Mutating an antibody Fv against a DUF3861 domain-containing protein

An aspartate on a strand of the target, a DUF3861 domain-containing protein from Hyphomicrobiales, meets several antibody side chains at once. Around it lie alanines, threonines and a glutamate, with an arginine-bearing loop nearby. Every structure and outcome here is a computed prediction, and none comes from a laboratory measurement.

Target sequence: MPHAYAIEVTDISPRTDDRVGPSYDFTFTNHDDLNEIVARFQRRDLFDHNESKAFVTGLKLLGGVMLNHRAEPLFAEFAPAFKQFMKTLKSGAKPQEAQA

Starting Fv: VH: DVQLQESGPSLVKPSQTLSLTCSVTGDDIALRRSSWIRKFPGNRLEYMGYVLTVRILHYNPSLKSRISITRDTSKNQYYLDLNSVTTEDTATYYCANNELKYWGQGTLVTVSA VL: DIVLTQSPATLSVTPGNSVSLSCRASQSVGESLHWYQQKSHESPRLLIKAAEIRLSGIPSRFSGSGSGTDFTLSINSVETEDFGMYFCQQDYYKPYTFGGGTKLEIK

Structure prediction before any mutation:
């Protein structure tokens, strides 16, 4: 059963007035449990906590749009590279711990 | 084919709560903003607010303490509650979804003693 | 709150002529400005989203332009079915706001 997510992006850049910055929101569906994927990716310790959430979320948003629009010419040259990138990422190619 | 329909009372007394229902067919409201807009006499439109989730929502600050927008996704319905109404709340009330692409027919609510 | 000022308040036109309706924002809303038509006894109808994008089913005589604070809705060769109210609306800053409207009427 697919998951459904909602995302809100708010500009929190410093402002000279007291207004809340502009924002937009949207929903998307994905077969993956993103909370579990983020947790698993964070245990690989490649990026800090915040960057790991951004990285996983960005990949799933982009990948989801690409899957929904497989015939779109915009993706023709990129899709093979993205597929190879995802394979490399999932293989868990990680550095070995240095030994003293 | 998306359709929205407002239902509720056409007359409400001052100090009471105005409660309206929006029934939606042809789209899943769980995946869309559920919005309420009203049009005052004299053709002034007001964006009252929307709900997307229980944590992603917006109420017009002019109505913040009086307005509540809620949903029942199993019935594909969403609701407006506006507390403590006055004659200044007399308006035609519209529900709309998908960022105001689809609108109900509107329902005139008169607030009068 | 962002104030949207529409001008003129009323615009009288003979069918076949072209018109432009103005919407000016009190501060920049980028391209997050939308145009609606409302005929008597009807609900508003979204015509143009994001300043320039005409919705499917909207006649090509309608076009939008502008960004930031100055926006225009143009109707080339007005038809009798076009008479009614026109509203602009911004959704860049909360609260979202509408303009006061322009009434397009037969001359």
């Amino acid at each position: 059963m697919p998951h459904a997510y909602a995302i809100e992006v708010t500009d929190i850049s410093p402002r000279t007035d007291d207004r809340v910055g502009p924002s937009y929101d949207f929903t998307f569906t994905n077969h993956d449990d993103l909370n579990e994927i983020v947790a698993r990716f964070q245990r690989r310790d490649l990026f800090d906590h915040n960057e790991s959430k951004a990285f996983v979320t960005g990949l799933k948003l982009l990948g989801g749009v690409m899957l929904n629009h497989r015939a779109e010419p915009l993706f023709a040259e990129f899709a093979p590279a993205f597929k190879q990138f995802m394979k490399t990422l999932k293989s868990g190619a990680k550095p070995q711990e240095a030994q003293a | 084919d998306v359709q929205l329909q407002e239902s509720g009372p056409s007359l409400v007394k001052p100090s009471q709560t105005l409660s309206l229902t929006c029934s939606v067919t042809g789209d899943d409201i769980a995946l869309r903003r559920s919005s309420w807009i009203r049009k005052f006499p004299g053709n002034r439109l007001e964006y009252m607010g929307y709900v997307l989730t229980v944590r992603i929502l917006h109420y017009n600050p002019s109505l913040k303490s009086r307005i509540s927008i809620t949903r029942d996704t199993s019935k594909n319905q969403y609701y407006l509650d506006l507390n403590s109404v006055t004659t200044e709340d007399t308006a035609t009330y519209y529900c709309a979804n998908n960022e105001l692409k689809y609108w109900g027919q509107g329902t005139l609510v008169t607030v009068s003693a | 709150d962002i104030v949207l000022t529409q001008s003129p308040a009323t615009l009288s036109v003979t069918p076949g002529n072209s018109v432009s309706l103005s919407c000016r924002a009190s501060q920049s809303v980028g391209e997050s400005l939308h145009w609606y038509q409302q005929k008597s006894h009807e609900s508003p109808r979204l015509l143009i989203k994001a300043a320039e994008i005409r919705l499917s089913g909207i006649p090509s005589r309608f076009s939008g332009s502008g960004s930031g604070t100055d926006f225009t809705l143009s109707i080339n060769s007005v038809e009798t079915e076009d008479f009614g109210m026109y509203f602009c609306q911004q959704d860049y800053y909360k609260p979202y706001t509408f303009g006061g409207g322009t009434k397009l009427e037969i001359k």

Residues are numbered sequentially along each chain, without a standard antibody scheme. At the start, that aspartate, target D25, forms a salt bridge with heavy-chain R33 and a hydrogen bond with heavy-chain Y50, while heavy-chain L52 and I56 pack against it. Light-chain Y92 and Y93 rest on the target loop, and light-chain K94 pairs with target E8.

With light-chain Q27D, the binder is predicted to bind the target more avidly. This CDR-L1 position trades a hydrogen bond to target R19 for a salt bridge, though it also brings a negative charge near target D17. Aspartate seems to suit R19, but that need not mean its charge is essential. This design becomes the running best.

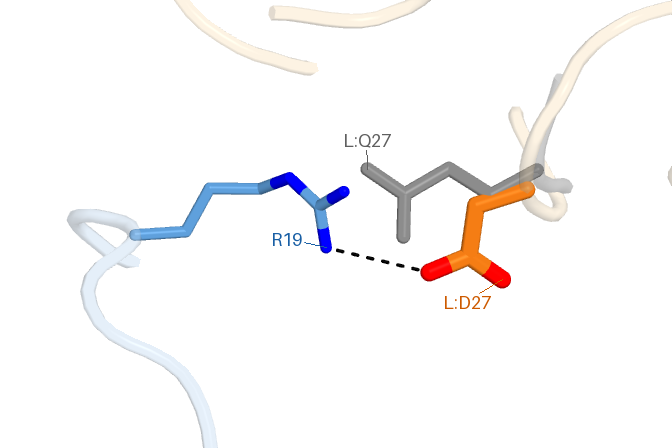
Light-chain Q27D beside target R19, with the old side chain in gray, the new one in orange and target residues in blue. In every panel, a dashed line is a polar contact in that particular model; the discussion ignores those that don't recur across predictions.

The design with heavy-chain R33H and Y50H is predicted to bind less tightly than the running best. In CDR-H1, H33 hydrogen-bonds to and packs against target D25 but loses the salt bridge. In CDR-H2, the shorter H50 only grazes D25. Target E8 exchanges its salt bridge with light-chain K94 for a hydrogen bond with heavy-chain H58. A looser hold on D25 is a plausible cause, and neither mutation is kept.

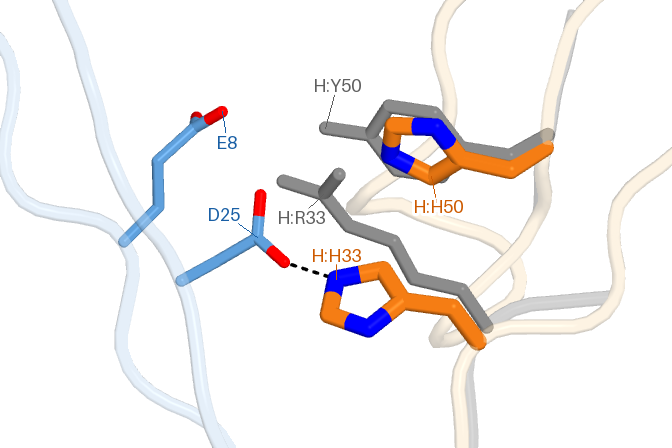
Heavy-chain R33H and Y50H with target E8 and D25.

Heavy-chain A30L and light-chain Y93W together increase predicted affinity. In CDR-L3, Y93 hydrogen-bonds to target R15 and packs on R15, R19 and P22. Tryptophan gives up the hydrogen bond but covers G21 too, as befits a broad ring lying along a loop. Heavy-chain L30 brushes target A4 and T27, where alanine has no lasting contact, and neighboring L31 gains packing on target T29. Light-chain D27 also no longer sits close to target D17. The credit cannot be divided, and both mutations are carried forward.

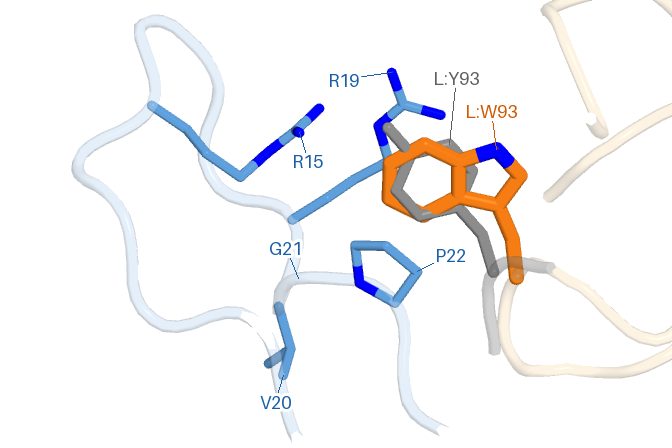
Light-chain Y93W against target R15, R19, V20, G21 and P22.

With heavy-chain V54P and light-chain Y96F, the modelled complex forms more readily. Neither position holds a steady contact with the target before or after, so the contacts do not explain the gain. Proline might stiffen CDR-H2, but that is conjecture. Both mutations join the running best.

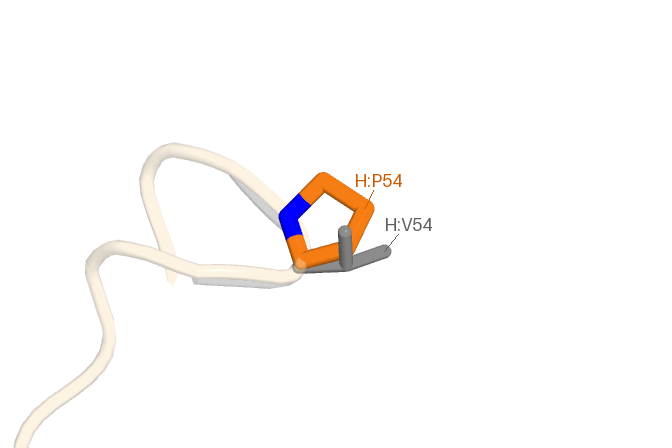
Heavy-chain V54P, with no target residue close enough to be drawn.

The affinity predicted for light-chain D27Q with W93Y trails that of the running best. These mutations restore two starting residues. Q27 scarcely reaches target R19, and Y93 packs only on P22, whereas tryptophan spans four loop residues. Heavy-chain L52 also loses target A6. Thinner coverage of the loop probably contributes, and D27 and W93 stay.

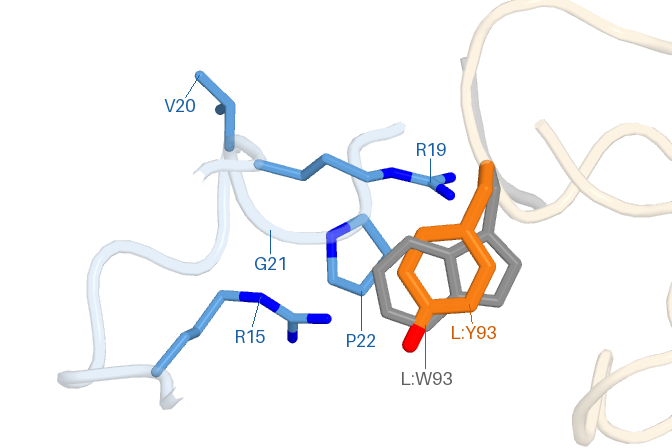
Light-chain W93Y against target R15, R19, V20, G21 and P22.

Heavy-chain R33Q and light-chain E52S, placed in the running best, leave predicted binding about where it was. Q33 replaces the salt bridge to target D25 with a hydrogen bond, while light-chain position 52, in CDR-L2, has no stable contact in either form. A neutral donor may therefore suffice at heavy-chain 33, unless the second mutation masks a loss. The running best is unchanged.

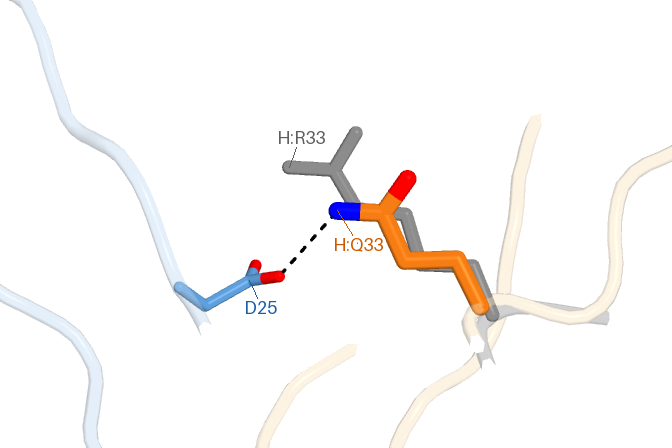
Heavy-chain R33Q beside target D25.

With heavy-chain Y50G and L52D, the binder is expected to bind far less avidly. Beforehand, Y50 hydrogen-bonds to and packs on target D25, and L52 lies across A6, D25 and T27. Afterward, the complex cannot be modelled with confidence, so there are no new contacts to read. Glycine removes the ring, and aspartate would put a negative charge near D25, so either could be responsible. Both are discarded.

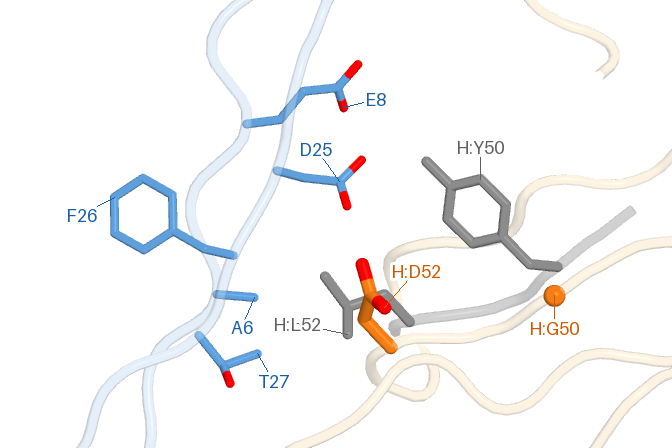
Heavy-chain Y50G and L52D with target A6, E8, D25, F26 and T27.

The design carrying heavy-chain R33K and light-chain W93I is predicted to bind much less tightly than the running best. Lysine keeps the salt bridge to target D25 and packs against it. Isoleucine retains only P22 of the loop residues that tryptophan covers, and light-chain K94 loses a hydrogen bond to the backbone of target S23. The loop shows the more visible damage, but this pair cannot assign blame. Neither mutation is kept.

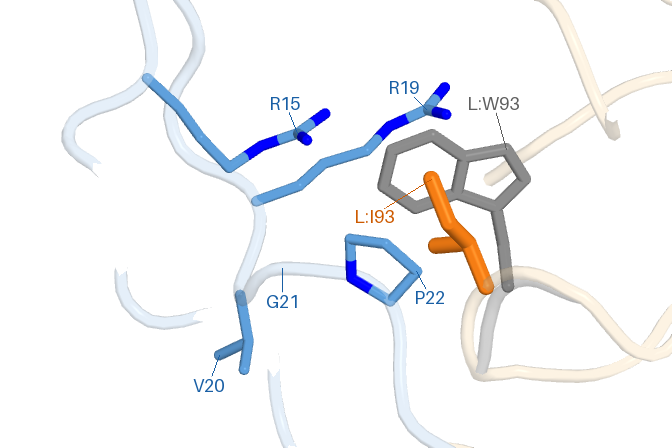
Light-chain W93I against target R15, R19, V20, G21 and P22.

Light-chain D27E gives a computed affinity roughly matching the running best. Glutamate preserves the salt bridge to target R19, whose long, flexible side chain can presumably accommodate the extra methylene. D27 remains.

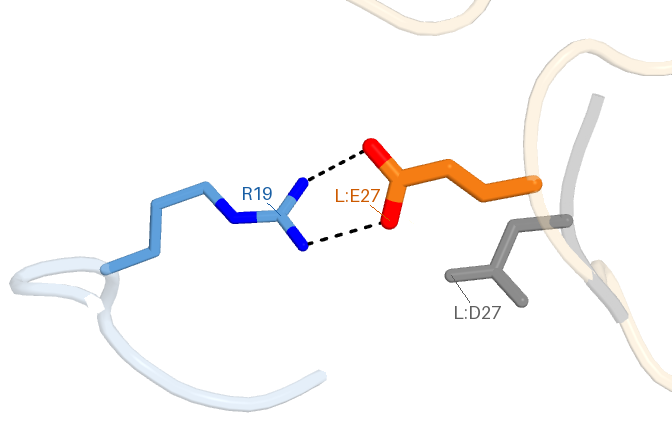
Light-chain D27E beside target R19.

With heavy-chain L52H and H58N, the modelled complex forms far less readily. H52 hydrogen-bonds to target D25 and packs on D25, F26 and T27, but leaves A6. N58 loses the hydrogen bond to target E8, and light-chain K94 pairs with E8 while releasing the S23 backbone. The new polar contacts apparently fail to repay those lost, and both mutations are dropped.

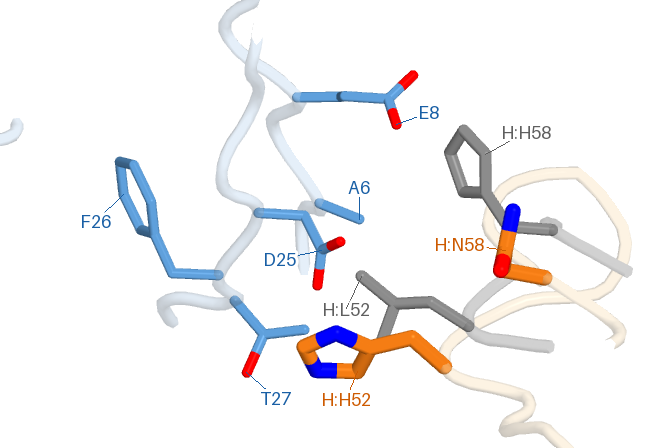
Heavy-chain L52H and H58N with target A6, E8, D25, F26 and T27.

The affinity predicted for heavy-chain Y50K falls far below that of the running best. Lysine makes a salt bridge with target D25, and heavy-chain L31 gains packing on target T27, but the tyrosine's hydrogen bond and packing are gone. Opposite charge alone seems a poor substitute for a rigid ring that both rests on the aspartate and presents a hydroxyl to it. Y50 stays.

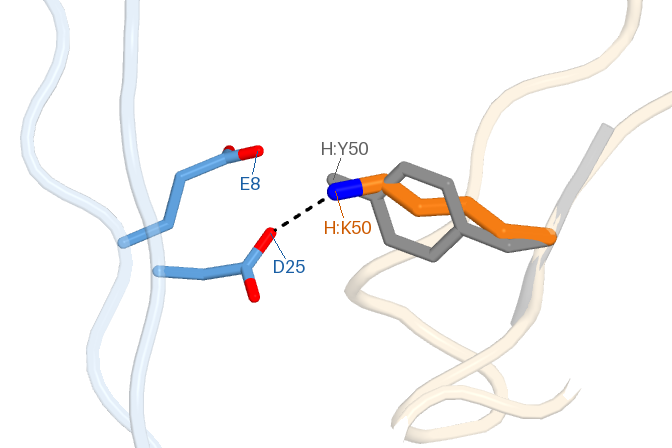
Heavy-chain Y50K with target E8 and D25.

Heavy-chain L52A and I56L shift predicted binding very unfavorably. Alanine loses the leucine's packing on target A6, D25 and T27. L56 still touches E8 and D25 but, unlike isoleucine, misses A6. Neither CDR-H2 side chain now covers that small nonpolar residue, which suggests that bulk and branching matter here, although their effects are not separated. Neither mutation is retained.

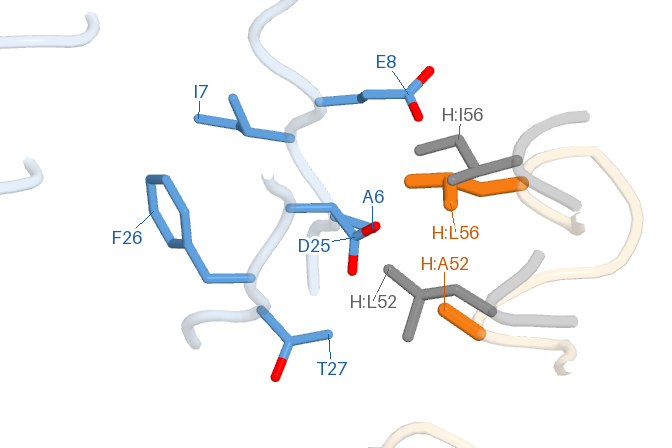
Heavy-chain L52A and I56L with target A6, I7, E8, D25, F26 and T27.

With light-chain W93I alone, the binder is predicted to bind less avidly. Loop packing again shrinks to target P22, light-chain K94 loses the S23 backbone, and heavy-chain I56 loses target D25. Hydrophobicity without the broad ring appears insufficient. The drop is smaller than with heavy-chain R33K included, hinting that lysine carries its own cost despite its salt bridge. W93 stays.

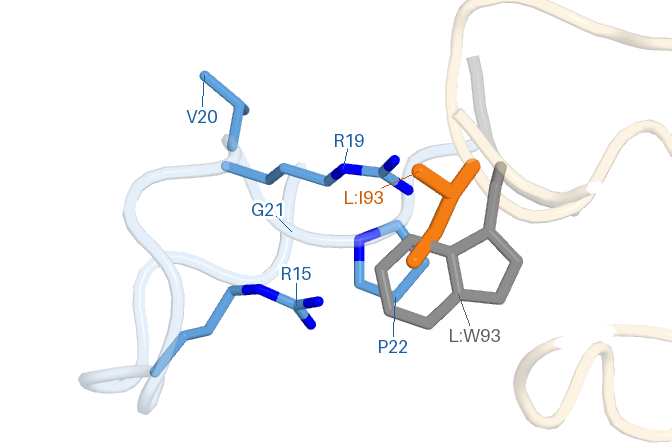
Light-chain W93I against target R15, R19, V20, G21 and P22.

Taken alone, the light-chain D27P variant is expected to bind about as tightly as the running best. Proline packs against target R19 in place of the salt bridge. Since aspartate, glutamate and proline fare alike, either charge pairing or close packing seems to serve here. D27 is retained.

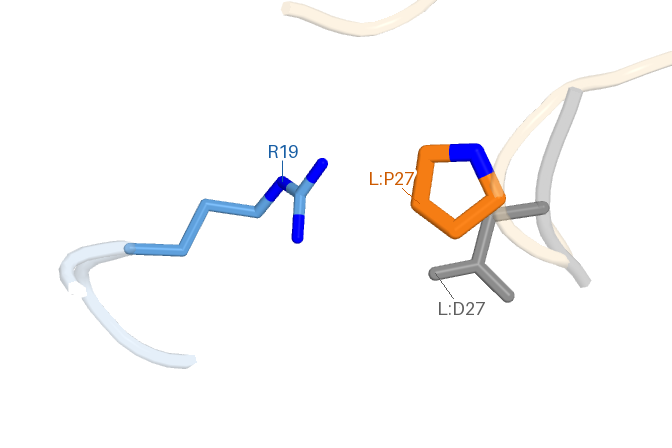
Light-chain D27P beside target R19.

Heavy-chain Y50N decreases predicted affinity. Asparagine can donate hydrogen bonds but is probably too short here, as it keeps neither of the tyrosine's contacts with target D25. Light-chain K94 also loses the target S23 backbone. The mutation is discarded.

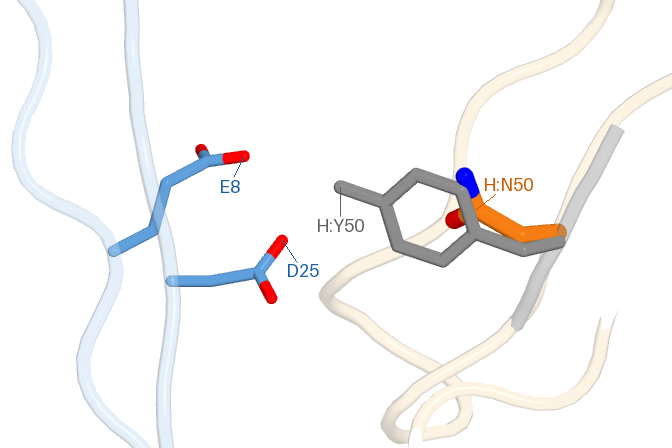
Heavy-chain Y50N with target E8 and D25.

The best design overall carries heavy-chain A30L and V54P with light-chain Q27D, Y93W and Y96F. It is predicted to bind far better than the starting Fv, with moderate confidence in the modelled interface.

Final Fv: VH: DVQLQESGPSLVKPSQTLSLTCSVTGDDILLRRSSWIRKFPGNRLEYMGYVLTPRILHYNPSLKSRISITRDTSKNQYYLDLNSVTTEDTATYYCANNELKYWGQGTLVTVSA VL: DIVLTQSPATLSVTPGNSVSLSCRASDSVGESLHWYQQKSHESPRLLIKAAEIRLSGIPSRFSGSGSGTDFTLSINSVETEDFGMYFCQQDYWKPFTFGGGTKLEIK

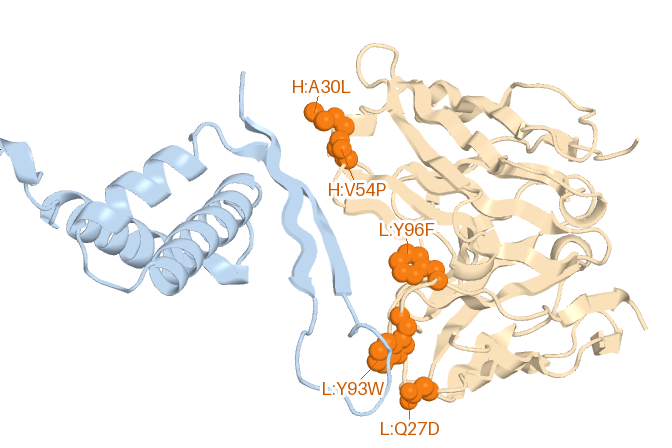
The whole final complex, with the target in pale blue, the binder in pale orange and side chains that differ from the start as orange spheres.

For the target's strands, the predictions favor tyrosine at heavy-chain 50 against D25, supported by arginine, or perhaps glutamine, at heavy-chain 33. They favor the branched nonpolar heavy-chain L52 and I56 over target A6 and its neighbors, with heavy-chain H58 bonding to E8 and L31 contacting T27 and T29, though these positions are not tested singly. For the target's loop, they favor tryptophan at light-chain 93 across R15, R19, G21 and P22, flanked by light-chain Y92 on P22 and K94 at S23. An acidic residue or proline at light-chain 27 suits target R19. They disfavor smaller side chains at light-chain 93, small or polar ones at heavy-chain 52, and any tested replacement of heavy-chain Y50, even one that offers a salt bridge.